User: What chemical problem does a binder face on this TlpA family protein disulfide reductase from Bacteroidota? The starting design is a minibinder of 64 residues.

Target: MLKTKLLWLTILLSLASATSFAQSNQTATALVVGSKAPDLSLPGPKGDTVSLYSLKGRIILVDFWASWCAPCVKEQPELLQLYKKYKHAHFKNASGFEIYGVSLDNKKANWVKAIQKMNISWIQVSDLKFWNSKAARIFDVEALPFNVLIDEKGIILAINLHGKALEKSILNQIDK

Starting binder: VDDDDFYYSDKENMEEHLKRLRQKMKKAKKQGNSKKAASFAAKLAKYQAFYERMYERQERRRKQ

Expert: It has to fit a surface made mostly of loops, where aromatic rings lie among charged side chains and exposed backbone. The target presents Trp68, Phe130 and Trp131, the acidic Asp140 and Glu142, and the basic Arg137. Covering rings favors nonpolar groups, but any polar atom buried along the way needs a partner. The binder approaches with two helices and an N-terminal loop. All structures and outcomes here come from computation, not measurement.

User: Each trial starts from the parent, the best design so far. The first is Gln58→Glu in the binder's second helix, where the glutamine has no lasting contact with the target. What happens?

Expert: It ranks level with the parent, which stays. The glutamate makes no steady contact either, so its charge probably lies too far away to matter.

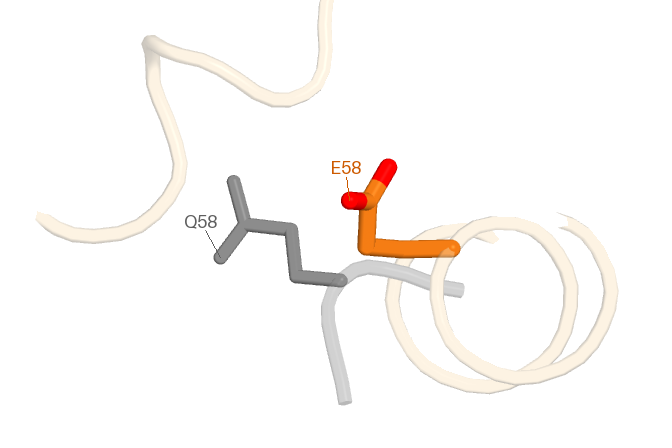
Gln58→Glu, with no target residue near enough to draw; close-ups show old side chains in gray, new ones in orange and target residues in blue. In every panel, a dashed line is a polar contact in that particular model; the text follows the consensus of the predictions, so the two can differ.

User: What about Asn13→Leu, Leu21→Phe, Lys43→Arg and Phe50→Tyr together? In the first helix, Asn13 lies against the target's Phe130, Trp131 and Asn132 and hydrogen-bonds to the backbone of Lys129, Trp131 and Asn132, while Leu21 grazes Glu142. In the second, Lys43 pairs with Glu142 and touches Ala143, and Phe50 rests on Trp68.

Expert: The set is predicted to destabilize the complex severely and is dropped. No reliable binding arrangement emerges, and no single change can be blamed.

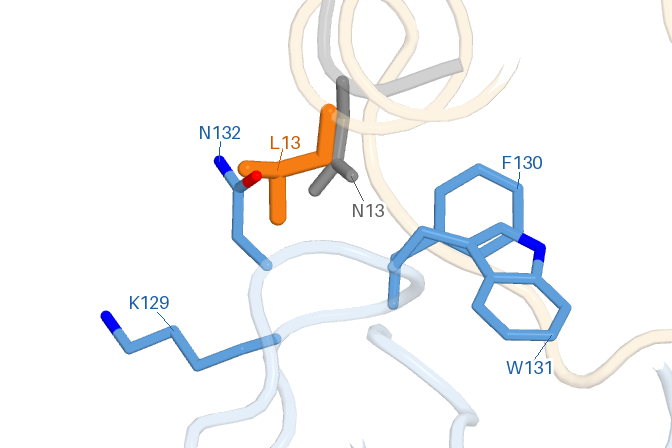
Asn13→Leu overlaid on the parent's pose, with target Lys129, Phe130, Trp131 and Asn132.

User: And Asn13→Ile, Met14→Asn, Arg20→Glu and Phe40→Leu? Asn13 has those same contacts, and Met14 covers the target's Phe130 and Trp131. Arg20 bonds to the Trp131 backbone and lies against the like-charged Arg137, while Phe40 leans on Glu142.

Expert: This variant ranks far lower, so the parent stands. Its placement is uncertain. A polar residue at 14 may cover the rings poorly, or an acid at 20 may sit badly near the target's acids, but these effects cannot be separated.

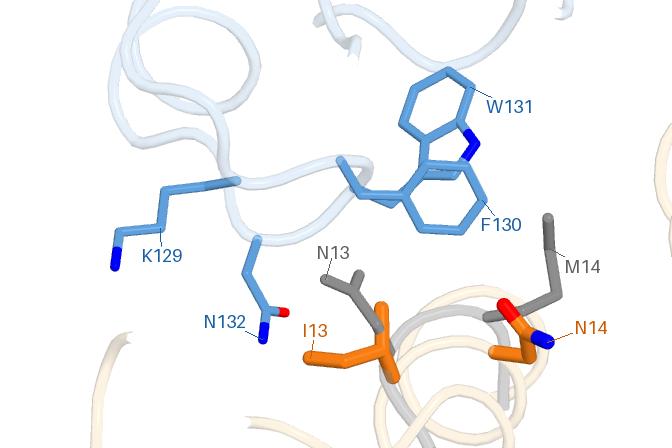
Asn13→Ile and Met14→Asn laid onto the parent's pose, beside target Lys129, Phe130, Trp131 and Asn132.

User: How does Lys36→Arg fare? This lysine, in the second helix, has no steady target partner.

Expert: The ranking is essentially unchanged, and the change is not kept. Arginine just reaches the target's Glu142, apparently too lightly to count.

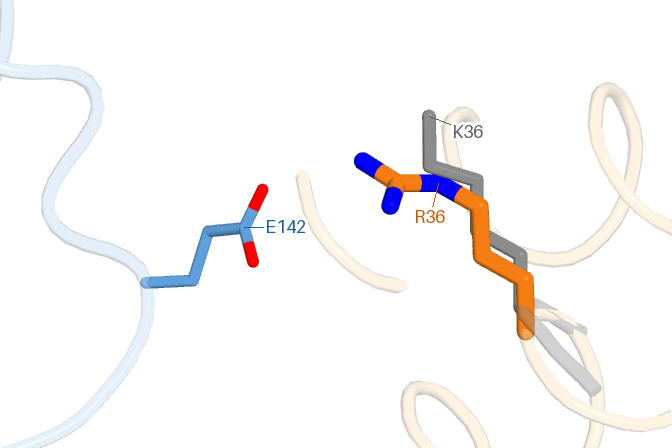
Lys36→Arg with target Glu142.

User: Next is Tyr47→Phe in the second helix. The tyrosine sits against the target's Trp131 and Ala143 and hydrogen-bonds to the Leu144 backbone.

Expert: The variant is expected to be a much weaker binder and is discarded. It has no dependable pose. Since only the hydroxyl is removed, its backbone hydrogen bond probably helps locate the helix in a way the ring alone cannot.

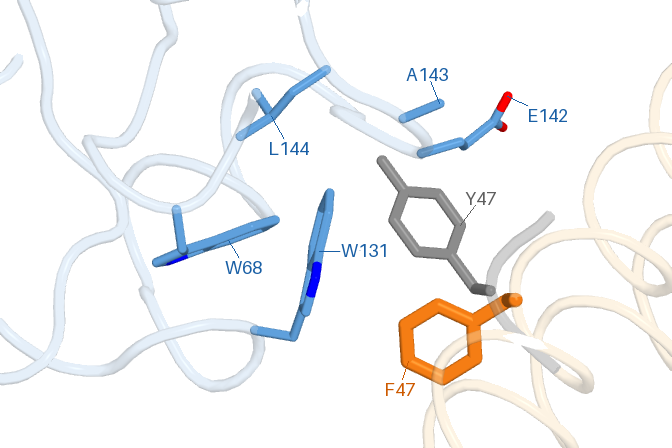
Tyr47→Phe overlaid on the parent's pose, with target Trp68, Trp131, Glu142, Ala143 and Leu144.

User: What does Leu21→Gly do? This first-helix leucine only brushes the target's Glu142.

Expert: It underperforms badly in silico, and leucine stays. The complex cannot be modelled with confidence, which so light a contact does not explain. Glycine favors helices poorly and leaves a gap, so the binder's own fold may suffer.

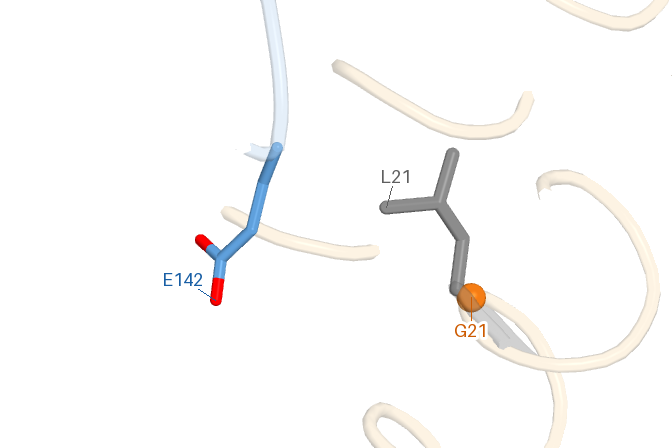
Leu21→Gly laid onto the parent's pose, near target Glu142.

User: Consider Asp5→Arg, Asn13→Val, Leu21→Asn and Lys27→Ala. Asp5, in the binder's loop, hydrogen-bonds to the target's Asn110. Asn13 meets the stretch from Lys129 to Asn132, Leu21 skims Glu142, and Lys27 has no regular partner.

Expert: Together they rank far below the parent and are set aside. No trustworthy pose results. Losing Leu21 again is a plausible cause, though the other changes could contribute.

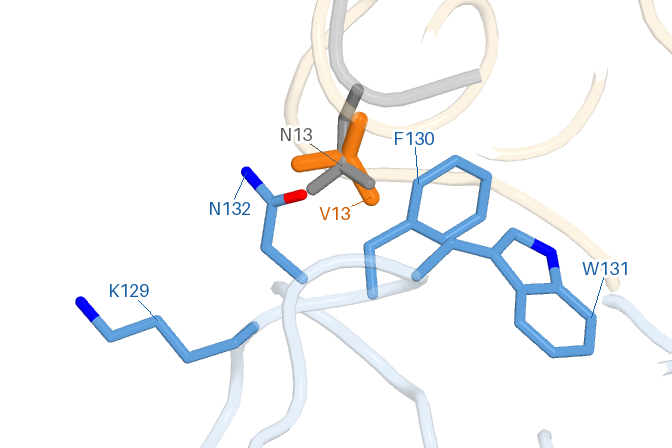
Asn13→Val overlaid on the parent's pose, with target Lys129, Phe130, Trp131 and Asn132.

User: And Glu16→Asp, in the first helix? The glutamate makes glancing contact with the target's Asn132.

Expert: It performs about the same in silico, so the parent remains. Aspartate keeps both the charge and the faint contact, suggesting that the extra length matters little.

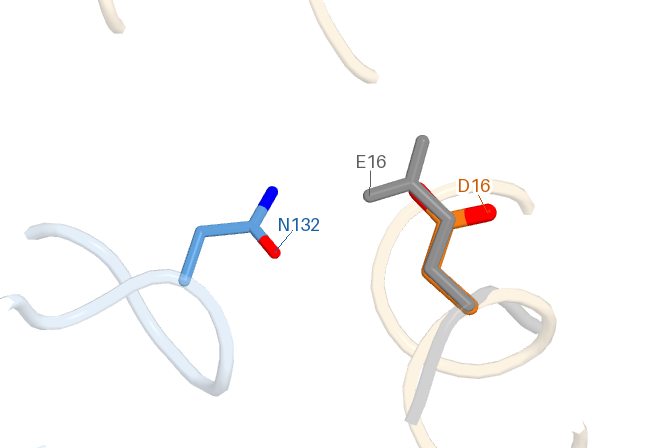
Glu16→Asp beside target Asn132, with the old binder laid onto the new pose.

User: What about Val1→Ile? The binder's terminal valine lies against the target's Ser67 and Trp68.

Expert: It is predicted neither to stabilize nor to destabilize the complex, and is not adopted. Isoleucine holds no steady contact, so the valine's packing seems dispensable.

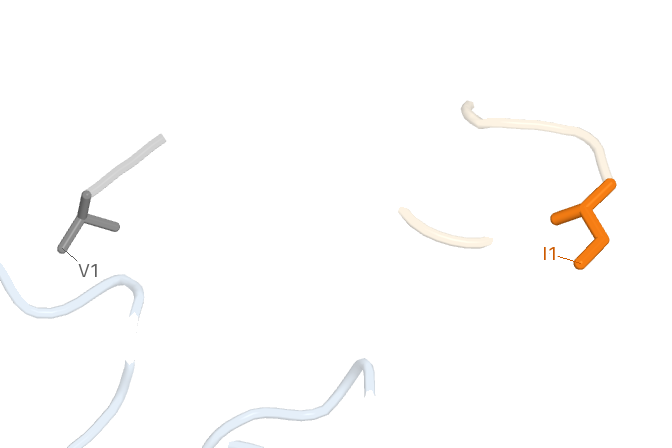
Val1→Ile with the old binder laid onto the new pose and no target residue close enough to draw.

User: Now take Met14→Gln, Leu21→His, Lys24→Ala and Tyr47→Ser. Met14 covers the target's Phe130 and Trp131, and Leu21 grazes Glu142. Lys24, in the first helix, forms salt bridges with Asp140 and Glu142, and Tyr47 links Trp131, Ala143 and Leu144.

Expert: A much weaker binder is expected, and the parent is kept. The prediction settles on no clear arrangement. The set removes nonpolar cover, a positive charge and the tyrosine's reach at once, so several causes are possible.

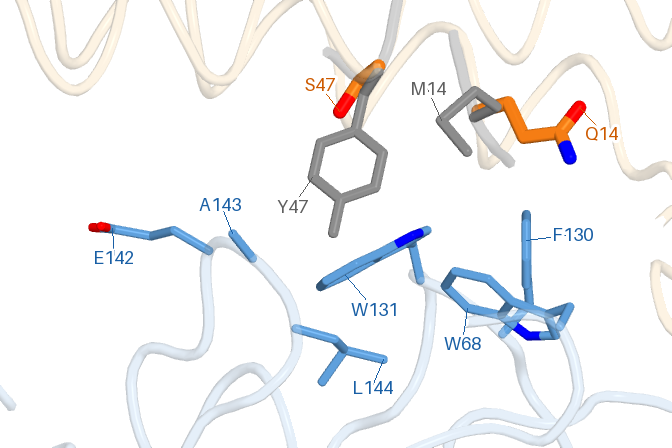
Tyr47→Ser and Met14→Gln laid onto the parent's pose, with target Trp68, Phe130, Trp131, Glu142, Ala143 and Leu144.

User: How about Val1→Ala, Asp5→Asn, Arg20→Met and Phe40→Tyr? Val1 touches the target's Ser67 and Trp68, Asp5 bonds to Asn110, Arg20 meets Arg137 and the Trp131 backbone, and Phe40 rests on Glu142.

Expert: These rank much lower and go no further. The pose is unreliable. Methionine would remove the like-charge pairing with Arg137 but also the backbone hydrogen bond, and its share of the result is unknown.

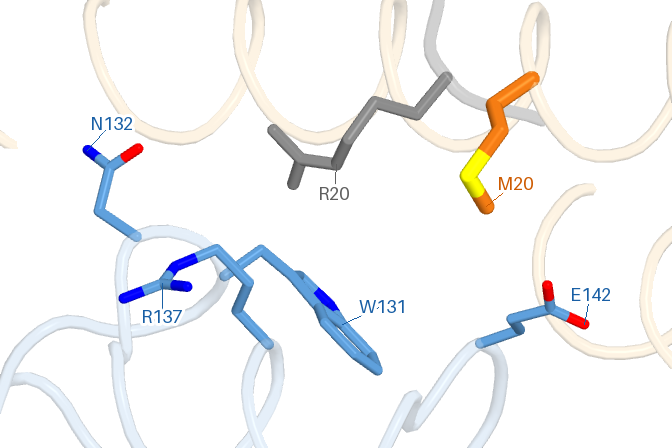
Arg20→Met with target Trp131, Asn132, Arg137 and Glu142.

User: What happens with Asn13→Ile alone? The asparagine bonds to the target backbone at Lys129, Trp131 and Asn132, and lies against Phe130, Trp131 and Asn132.

Expert: It is predicted to stabilize the complex greatly and becomes the new parent. Ile13 gives up the hydrogen bonds but keeps the packing. The pose shifts, and the binder's Asp5 gains a hydrogen bond to Asn132.

A branched nonpolar side chain probably suits this aromatic patch better than an amide, which is costly to strip of water. The earlier set containing Ile13 therefore seems to have suffered from its other changes. Leucine and valine appeared here only in combinations, so their own merits are unknown.

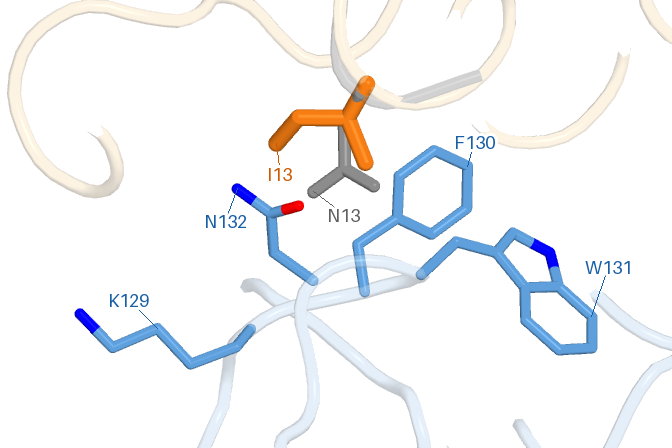
Asn13→Ile with target Lys129, Phe130, Trp131 and Asn132.

User: On that parent, what of Tyr8→Met, Asp10→Tyr, Met14→Phe and Phe50→Met? Tyr8, in the loop, brushes the target's Asn132. Asp10, in the first helix, bonds to Asn106 and touches Phe130. Met14 covers Phe130 and Trp131, and Phe50 meets Trp68.

Expert: The combination underperforms heavily in silico and is dropped. No convincing pose is found. New rings at 10 and 14 might crowd Phe130, but neither is tested alone.

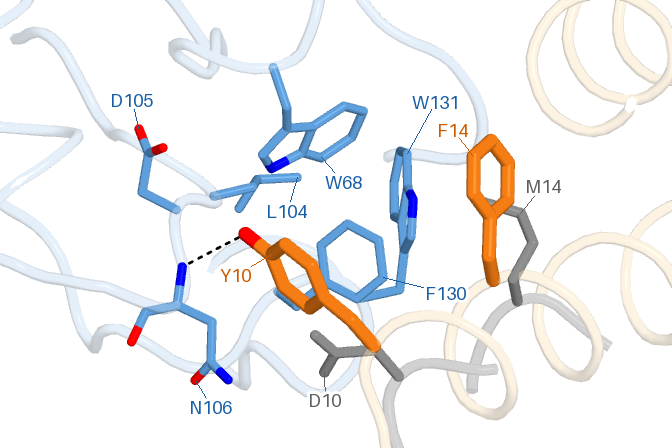
Asp10→Tyr and Met14→Phe with target Trp68, Leu104, Asp105, Asn106, Phe130 and Trp131.

User: And Met54→Tyr in the second helix, where methionine has no steady target contact?

Expert: It ranks far lower, so methionine stays. Tyrosine finds no partner either, but the pose shifts and the bond from Asp5 to the target's Asn132 disappears. Direct contacts do not explain the drop; the ring may disturb the binder's internal packing.

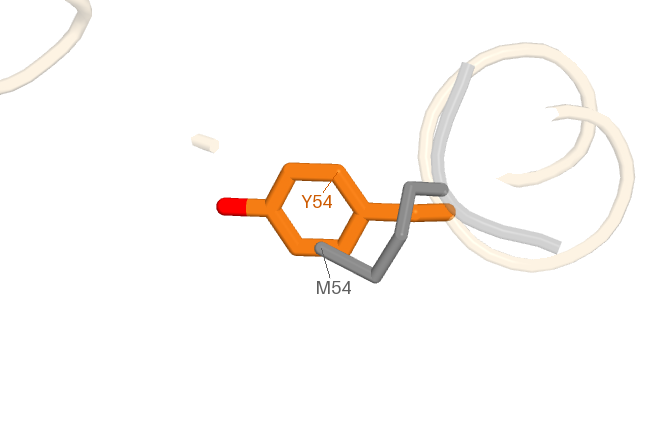
Met54→Tyr, with no target residue near enough to draw.

User: Next come Asp10→Leu, Lys27→Arg, Lys36→Arg and Phe40→Leu. Asp10 bonds to the target's Asn106 and touches Phe130, Lys27 grazes Asn25, Lys36 has no steady partner, and Phe40 leans on Glu142.

Expert: This variant outperforms the parent in silico, and all four changes carry forward. Leu10 keeps the Phe130 contact without the Asn106 bond, and Arg27 has no lasting contact. Arg36 forms a salt bridge with Glu142, which Leu40 only brushes. The binder's Tyr51 now lies against Phe130 and hydrogen-bonds to Trp131. Meanwhile, Asp5 loses its Asn132 bond, Met14 its packing on Trp131, and His17 its packing on Glu142.

Leucine may suit Phe130 better than a charge does, and a smaller residue at 40 may let Arg36 approach Glu142. No single change earns the credit, and Arg36 alone made no difference earlier.

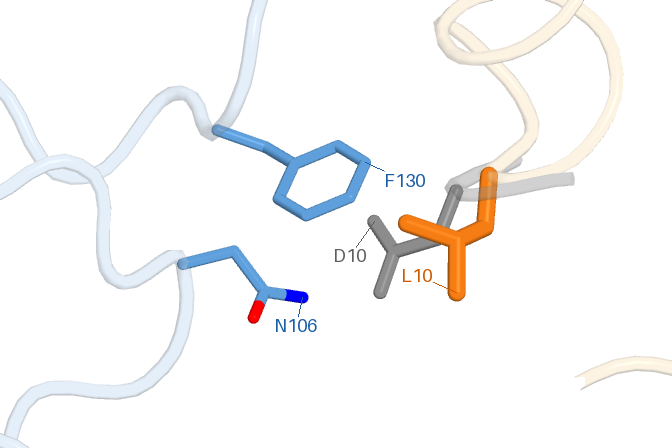
Asp10→Leu with target Asn106 and Phe130.

User: What does Phe50→Met do by itself? The phenylalanine rests on the target's Trp68.

Expert: The ranking holds about steady, and the parent keeps Phe50. Methionine still covers Trp68, although the binder's Tyr51 loses its Phe130 contact. Nonpolar bulk appears sufficient here, even without a ring.

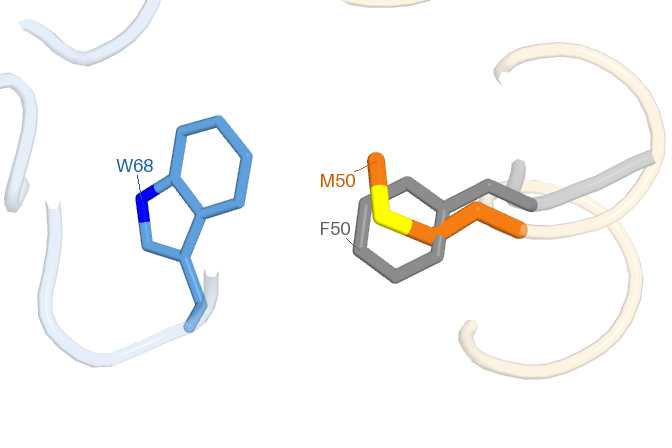
Phe50→Met with target Trp68.

User: And Lys24→Arg? The lysine forms salt bridges with the target's Asp140 and Glu142 and lies along Glu142.

Expert: It is expected to be a far weaker binder, so lysine is retained. Arginine makes the same contacts, which leaves the loss unexplained. Its broad, flat head may fit between the acids less well than lysine's compact tip.

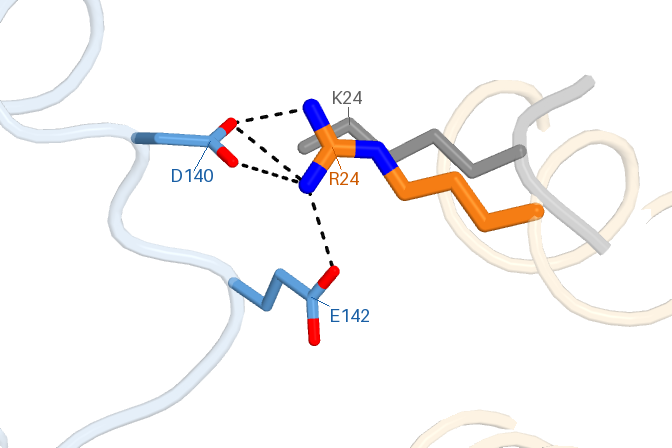
Lys24→Arg with target Asp140 and Glu142.

User: How about Lys63→Ala, near the end of the second helix? That lysine has no steady target contact.

Expert: It ranks alongside the parent, which stays. Alanine also has no partner, as fits a position outside the interface.

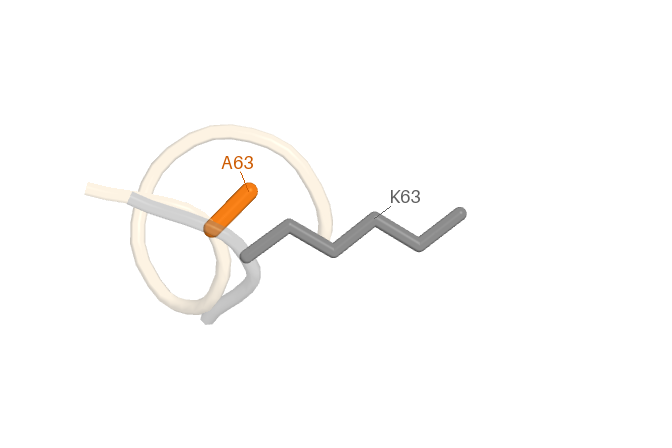
Lys63→Ala, with no target residue close enough to draw.

User: Which design is best overall?

Expert: The one carrying Asp10→Leu, Asn13→Ile, Lys27→Arg, Lys36→Arg and Phe40→Leu. It ranks far above the start, and its interface is predicted with confidence.

Final binder: VDDDDFYYSLKEIMEEHLKRLRQKMKRAKKQGNSKRAASLAAKLAKYQAFYERMYERQERRRKQ

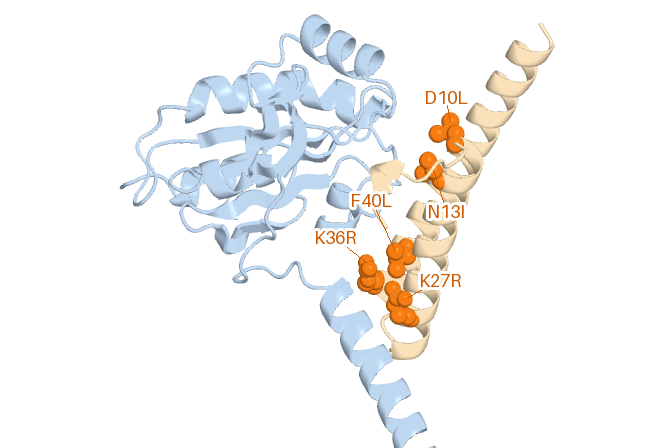
The whole final complex, with the target pale blue, the binder pale orange and side chains that differ from the start as orange spheres.

User: So what does this target want from a binder?

Expert: The predictions favor nonpolar cover for the target's Phe130 and Trp131, supplied by the binder's Leu10, Ile13 and Met14, with the clearest evidence for Ile13. Tyr51 joins that patch, and either phenylalanine or methionine at 50 can cover Trp68.

They also favor polar groups that reach the target's backbone: Tyr47 and Lys46 at Leu144, and His17 at Glu142. Around the acids they favor positive charge, with Lys24 bridging Asp140 and Glu142, and Arg36 and Lys43 pairing with Glu142.

The changes to avoid, on these predictions, are removing the Tyr47 hydroxyl or placing arginine at 24, glycine at 21 or tyrosine at 54. The substitutions tried alone at 1, 16, 58 and 63 make little predicted difference.